# Minibinder variants against the PilT protein domain protein from Methanomicrobia

Target sequence: MILLDTSCLIDFFRGSPEAYSCIKGRSYAVTAISCHEILAGVKRTKAKREEEFFRDFFKEVIVLEYTIEAAEESSSVSASLAALGKPVNALDILIAGTAISEGIRDIHISQFKGSGLKNCIHF

Starting binder sequence: MVKKIVKKLKKKMKSMKNPLTAPALLKLLKIMEQLLEENPDITEEEEQEIIRELFQAFNEIRKKNQ

All structures and shifts in binding described here are computed predictions, and none has been checked by measurement.

## Binder helix 2 and the target's phenylalanines

Per the model, A22->V/L25->V probably impairs recognition of the target severely. In the starting design, binder A22 sits against target F53, D56 and F57, and binder L25 lies on target F13. With the two valines, the binder cannot be placed reliably. Valine may crowd the first site, fall short at the second or suit the helix poorly, but the changes are not tested separately. The starting design stays.

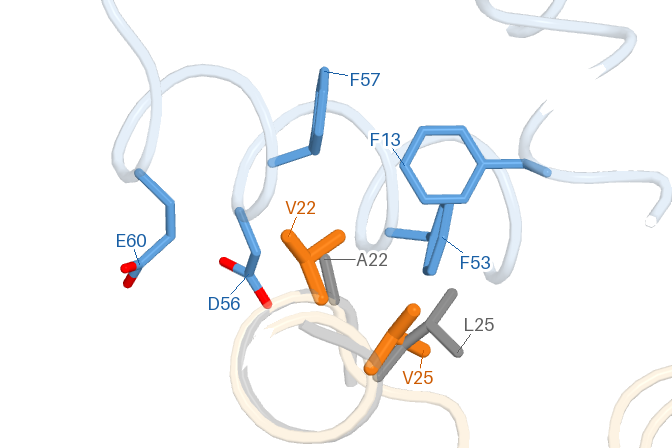
A22->V/L25->V near target F13, F53, D56, F57 and E60, with old side chains in gray, new ones in orange and target residues in blue. The close-ups each come from a single predicted structure, whose polar contacts are dashed; the discussion ignores those that don't recur across predictions.

Next comes L25->I/N59->F. This binder is predicted to bind far more weakly than the best design so far, and its position on the target is uncertain. Isoleucine reshapes the side chain that meets target F13. On helix 3, phenylalanine cannot supply the hydrogen bond that binder N59 makes to the backbone of that same residue. Either change could be responsible, and neither is kept.

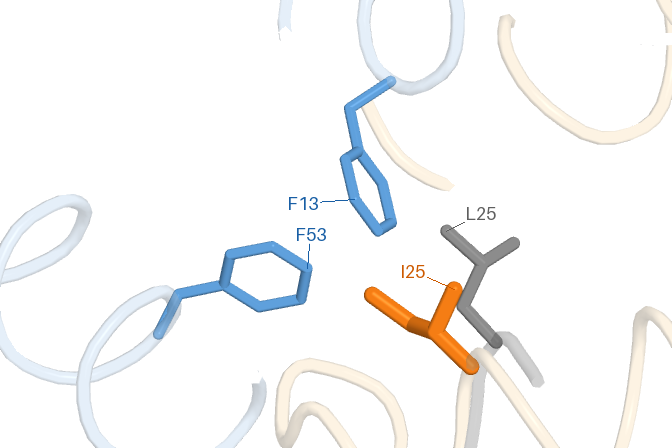
L25->I beside target F13 and F53.

## Binder helix 3 and the C-terminal end

Once F55->V is made, the binder is expected to grip the target more loosely than the best design so far does. Binder F55, in the middle of helix 3, covers target F12, F13 and G15, whereas the valine variant has no dependable docking. This design seems to need the nonpolar surface that the ring provides, and the variant is set aside.

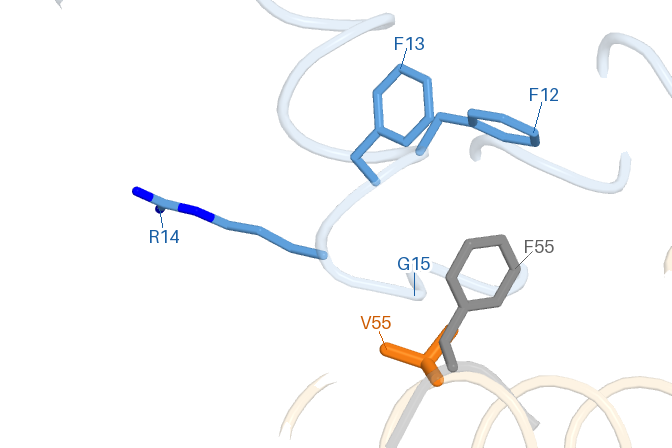
F55->V laid onto the earlier design's pose, with target F12, F13, R14 and G15.

Q66->E yields a binder that, compared to the best design so far, is modelled to grip the target about as firmly. The binder's last residue trades a backbone hydrogen bond to target R49 for a salt bridge with it. The charges are complementary, but an ion pair on a mobile chain end competes with water and may add little. The change is not carried forward.

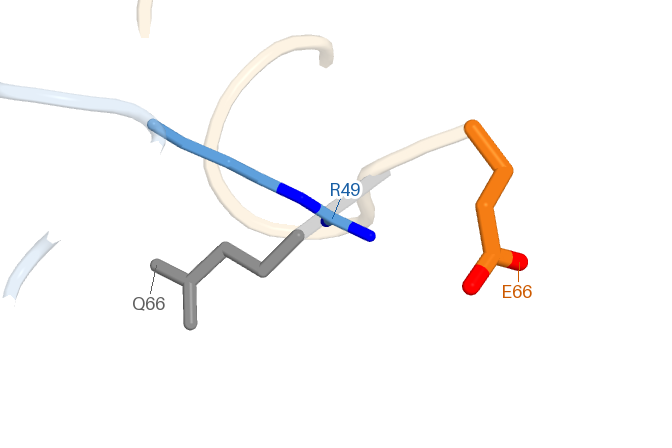
Q66->E beside target R49, with the old binder laid onto the new pose.

Binding is computed for L20->M/N65->Q, which neither helps nor hurts appreciably. Binder position 20, in a loop, only grazes target F53 as either leucine or methionine. Binder position 65, at the end of helix 3, keeps its backbone hydrogen bond to target R49, a contact that needs no particular side chain. The starting design remains the best design so far.

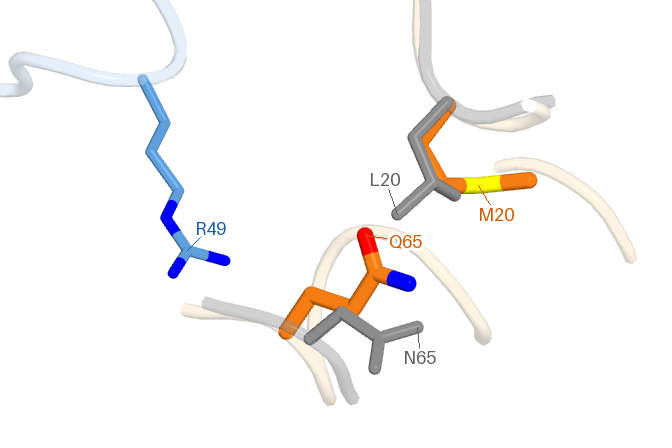
L20->M/N65->Q, shown with target R49.

Per the model, F55->E probably does great damage to recognition of the target. The binder's ring against target F12, F13 and G15 gives way to a carboxylate, and no trustworthy complex emerges. Beyond the loss of packing, stripping water from a charge beside two phenylalanines is likely to be costly, which could explain why this variant fares worse than the valine. It is dropped.

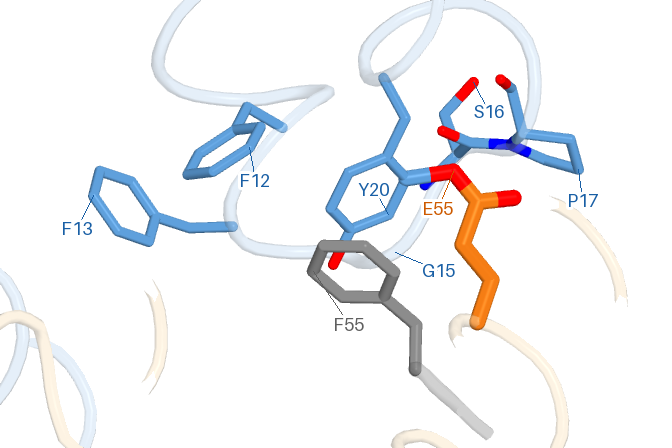
F55->E among target F12, F13, G15, S16, P17 and Y20.

The next variant is L25->I/R62->P. This binder is predicted to bind more weakly than the best design so far. Binder R62 had formed a salt bridge with target E50 and leaned on target F53, while binder L25 met target F13. The new contacts cannot be read with confidence. Proline removes the charge and may distort helix 3, although the isoleucine could also contribute. Neither is retained.

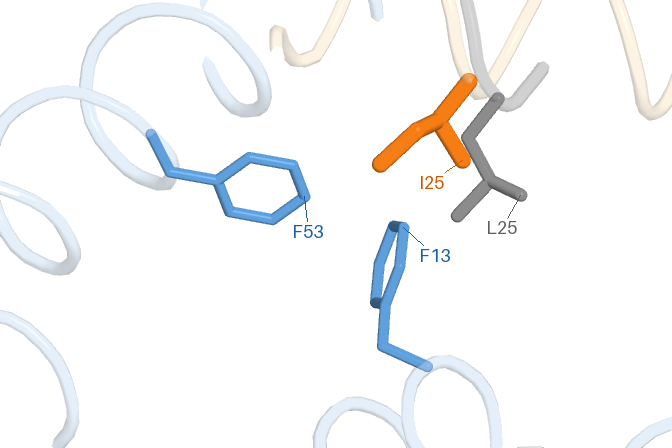
L25->I, shown with target F13 and F53.

Once F58->D/Q66->R is made, the binder is expected to hold the target more loosely than the best design so far does. No reliable bound arrangement is found. Aspartate puts a charge where binder F58 rested on target F53, and arginine adds a positive charge to the binder residue that was hydrogen-bonded to target R49. Both are plausible liabilities, and the pair is discarded.

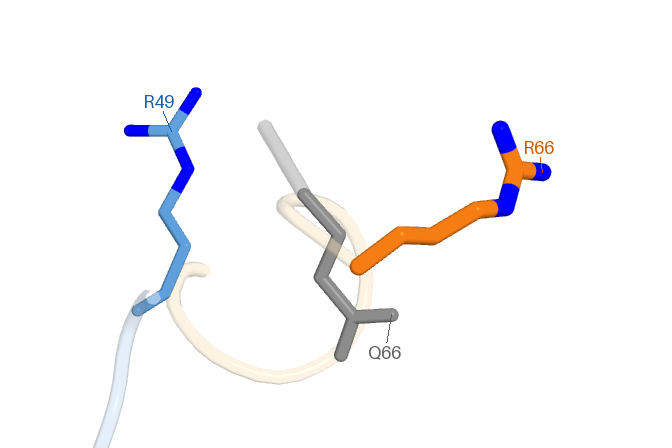
Q66->R next to target R49.

## Binder helix 3 along target F12 to K24

I51->F/N59->H yields a binder that, compared to the best design so far, is predicted to grip the target more firmly. Binder I51 lay against target Y20, and the larger phenylalanine also reaches target F12 and G15. Histidine preserves the hydrogen bond to the backbone of target F13.

Elsewhere, binder E47 now rests on target Y20 and replaces binder E33 as its hydrogen-bond partner. Binder Q48 gains a hydrogen bond to target S21, while binder R62 comes off target F53. Broader aromatic packing is a likely source of the gain, though neither change is tested alone. Both are carried forward.

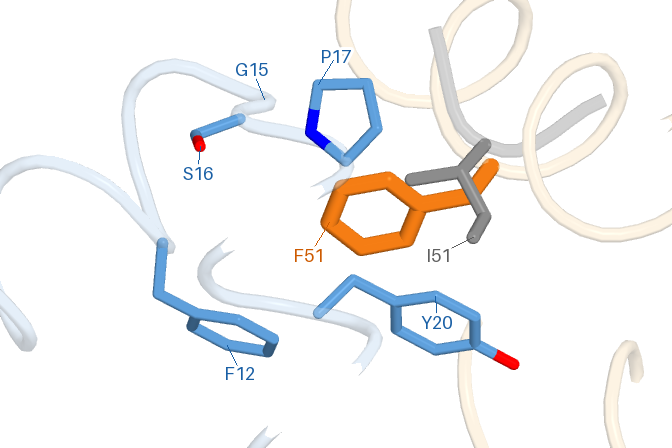
I51->F among target F12, G15, S16, P17 and Y20.

Binding is computed for F55->Y/R62->I, which hurts it. The tyrosine keeps contact with target F13 and G15 but swaps packing on target F12 for a hydrogen bond to its backbone. The isoleucine only brushes target R49, giving up a backbone hydrogen bond there and the salt bridge to target E50. These losses may outweigh both the relief of like charges near target R49 and new packing of binder E47 on target K24. The pair is not kept.

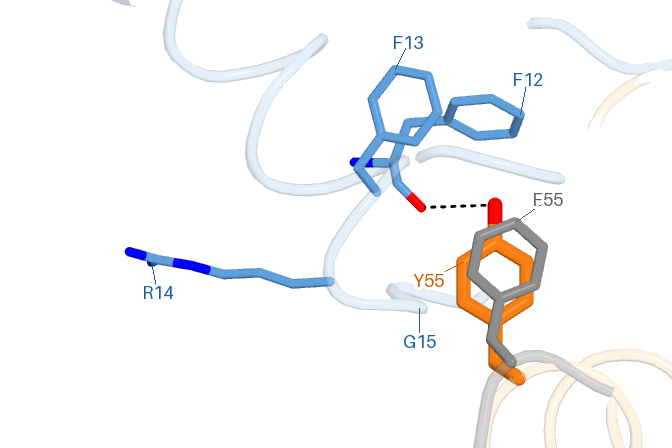
F55->Y with target F12, F13, R14 and G15.

Per the model, E44->D/Q48->G probably enhances recognition of the target. The shorter acid at binder position 44 retains the salt bridge to target K24. Glycine gives up the glutamine's packing on target P17 and its hydrogen bond to target S21, and only skims target P17 and Y20. The contacts do not explain the gain, though less bulk may let helix 3 settle more comfortably. This variant becomes the best design so far.

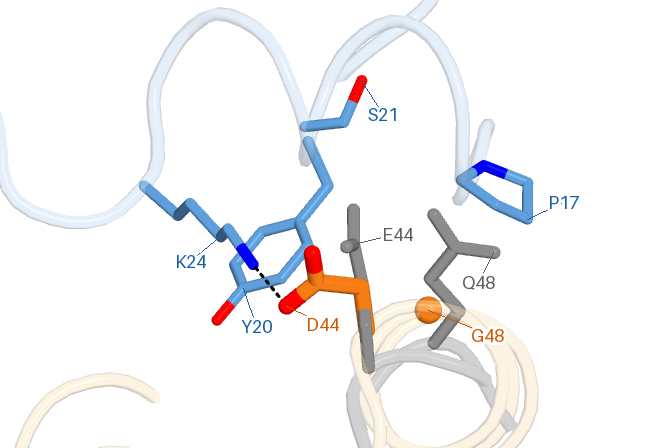
E44->D/Q48->G opposite target P17, Y20, S21 and K24.

Next is G48->W/H59->Y. This binder is computed to bind more weakly than the best design so far. Tryptophan spreads over target P17, E18 and S21, and tyrosine packs against target F13 while keeping the backbone hydrogen bond. However, binder D44 loses its salt bridge to target K24, binder L26 leaves target E60, and target D56 shifts from binder A22 to P23. The added bulk may unseat the binder, so that local gains cost contacts farther away. Neither change is adopted.

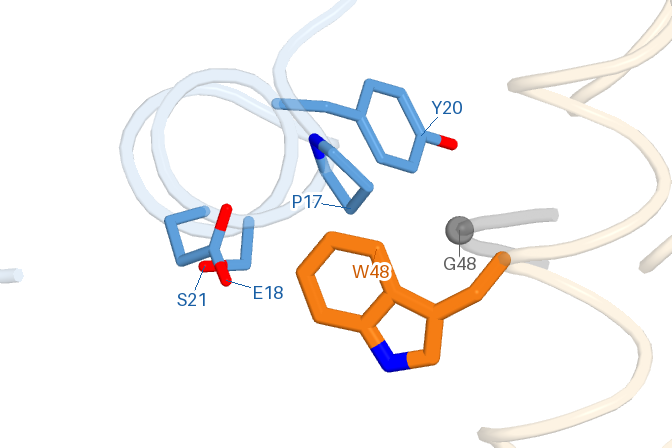
G48->W beside target P17, E18, Y20 and S21.

## The target's aromatic face and its edges

Once L29->G/R62->E is made, the binder is expected to grip the target more loosely than the best design so far does. Glycine removes the leucine's contact with target F12 and may loosen helix 2, where binder L26 also loses target F57. Glutamate turns the salt bridge with target E50 into a meeting of like charges and gives up the contacts with target R49 and F53. Binder E47 gains packing on target K24, apparently too little to compensate. The variant is dropped.

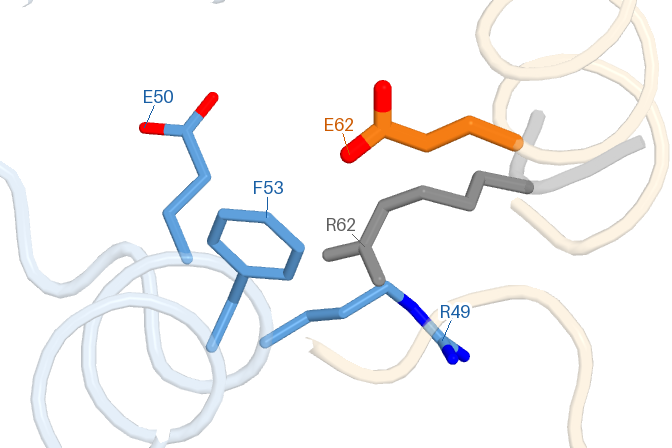
R62->E near target R49, E50 and F53.

L25->F/F51->S yields a binder that, compared to the best design so far, is modelled to grip the target far less firmly. Its placement is unresolved. Serine is too small to span target F12, G15, S16 and Y20 as binder F51 does, and a ring at binder position 25 may crowd target F13. The two effects cannot be separated, and neither change is kept.

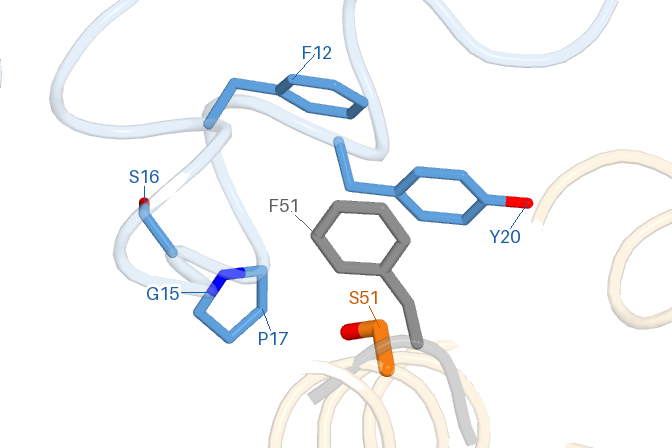
F51->S with target F12, G15, S16, P17 and Y20.

Binding is computed for L36->F/F55->K, which hurts it greatly. Binder L36, on helix 2, had only a glancing contact with target Y20, whereas binder F55 covered target F12, F13 and G15. The variant gives no credible docking. As with glutamate, a charge at binder position 55 seems ill suited to this nonpolar patch, though the new phenylalanine may share the blame. The best design so far stands.

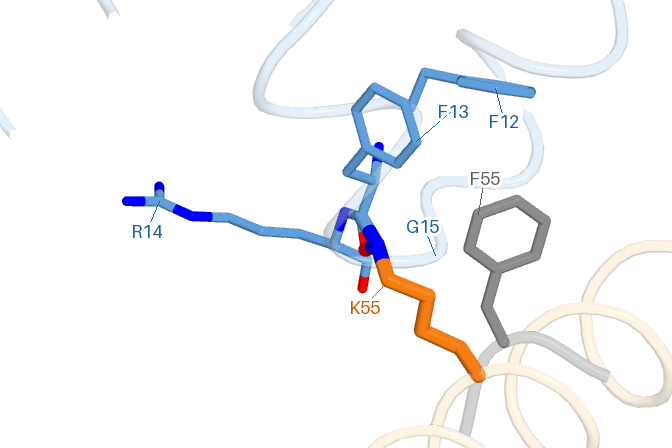
F55->K facing target F12, F13, R14 and G15.

Per the model, F55->V, made on the present best design, probably enhances recognition of the target. The valine sits against target R14 and G15, where the ring lay on target F12, F13 and G15. The same change weakened predicted binding in the starting design, but the binder has since acquired D44, G48, F51 and H59. One reading is that binder F51 now covers target F12, making a second ring dispensable and a compact nonpolar side chain an easier fit. A substitution's value can reverse as its neighbors change. The valine is carried forward.

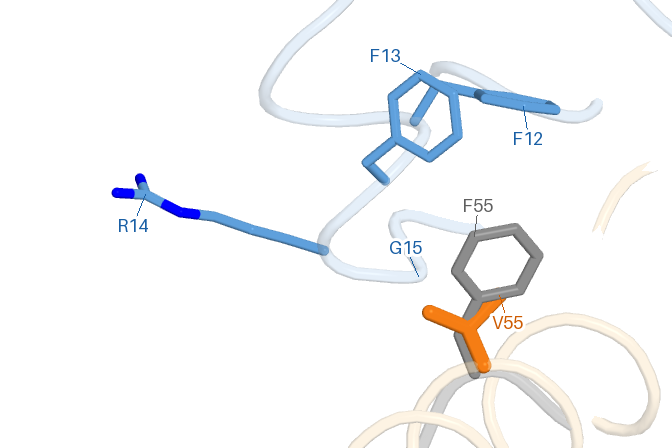
F55->V with target F12, F13, R14 and G15.

The next variant is G48->V/F51->L. This binder is predicted to bind far more weakly than the best design so far, and no convincing complex forms in the model. Valine adds bulk where glycine just cleared target P17 and Y20. Leucine replaces the ring spanning target F12, G15, S16 and Y20. Crowding, lost aromatic packing or both may be at work, so binder G48 and F51 stay.

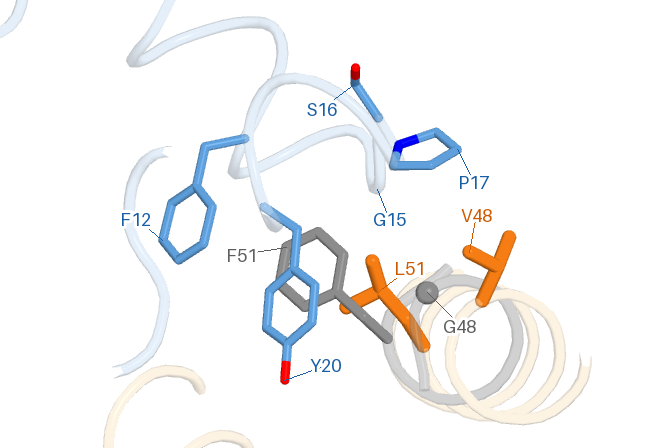
G48->V/F51->L opposite target F12, G15, S16, P17 and Y20.

Once M16->S/L29->I is made, the binder is expected to grip the target more tightly than the best design so far does. Binder position 16, in a loop, has no lasting target contact before or after, and isoleucine meets target F12 as leucine did. The differences appear elsewhere: binder L25 and H59 gain target F53, and binder L26 gains target F13. Meanwhile, binder L26 leaves target E60 and binder R62 loses its salt bridge to target E50. The binder seems to reseat on the phenylalanines, though which change drives this is unknown. Both are kept.

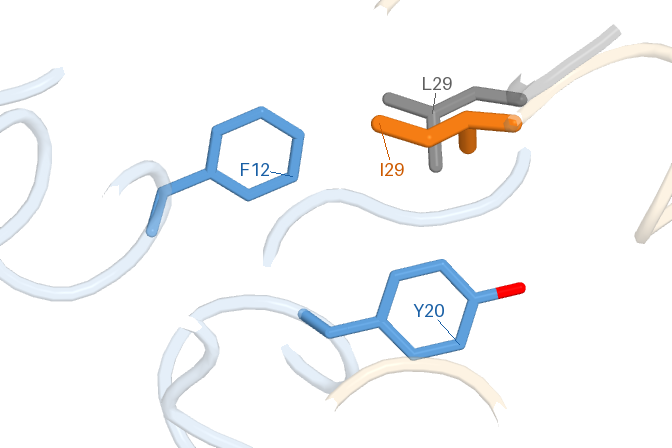
L29->I beside target F12 and Y20.

E33->M/Q66->E yields a binder that, compared to the best design so far, is predicted to grip the target about as firmly. Binder E33, on helix 2, only brushed target Y20, K24 and G25, and methionine now rests on that lysine. Binder E66 packs and pairs with target R49 but also approaches the negative charge of target E52. These edge effects may be small or may cancel. Neither change is adopted.

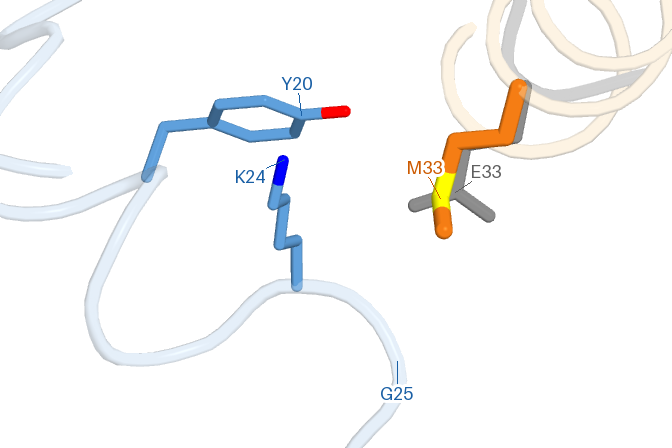
E33->M near target Y20, K24 and G25.

## The whole interface

The overall best design carries M16->S/L29->I/E44->D/Q48->G/I51->F/F55->V/N59->H. It is predicted to bind far better than the starting design, and its interface is modelled with confidence.

Final binder sequence: MVKKIVKKLKKKMKSSKNPLTAPALLKLIKIMEQLLEENPDITDEEEGEIFRELVQAFHEIRKKNQ

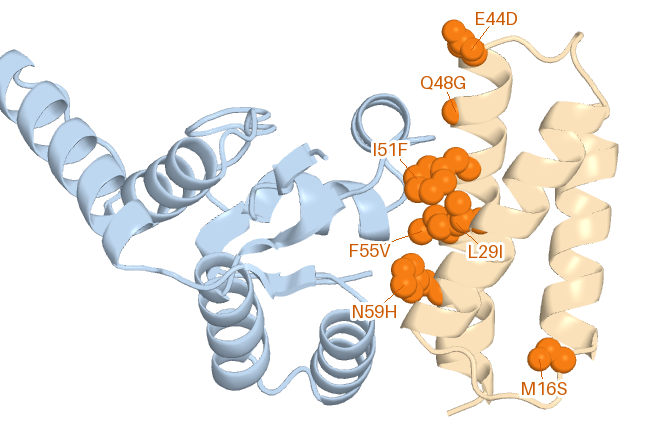
The whole final complex, with the target in pale blue, the binder in pale orange and side chains that differ from the start as orange spheres.

The predictions favor nonpolar cover for target F12, F13, Y20, F53 and F57. Binder helix 2 supplies it through a small A22 and the aliphatic L25, L26, I29 and M32, while helix 3 adds the rings of F51 and F58. Binder position 55 does best with a nonpolar residue sized to its surroundings: phenylalanine in the starting design, and valine in the design with F51 and G48.

Around this core, the favored binder has glycine at position 48 opposite target P17, and histidine at 59 to hydrogen-bond with the backbone of target F13. Acids at binder positions 44 and 47 pair with target K24, and binder R62 lies against target R49 and F53. An extra salt bridge from the binder's last residue brings no clear predicted benefit.

The predictions argue most directly against a charge at binder position 55. On the less certain evidence of paired changes, they also disfavor added bulk at binder positions 22 and 48, replacing binder L25, F51, F58 or R62, glycine at 29, and a side chain at 59 that cannot form a hydrogen bond. Additional contacts are no guarantee of stronger predicted binding, since a change can alter how both helices sit on the target.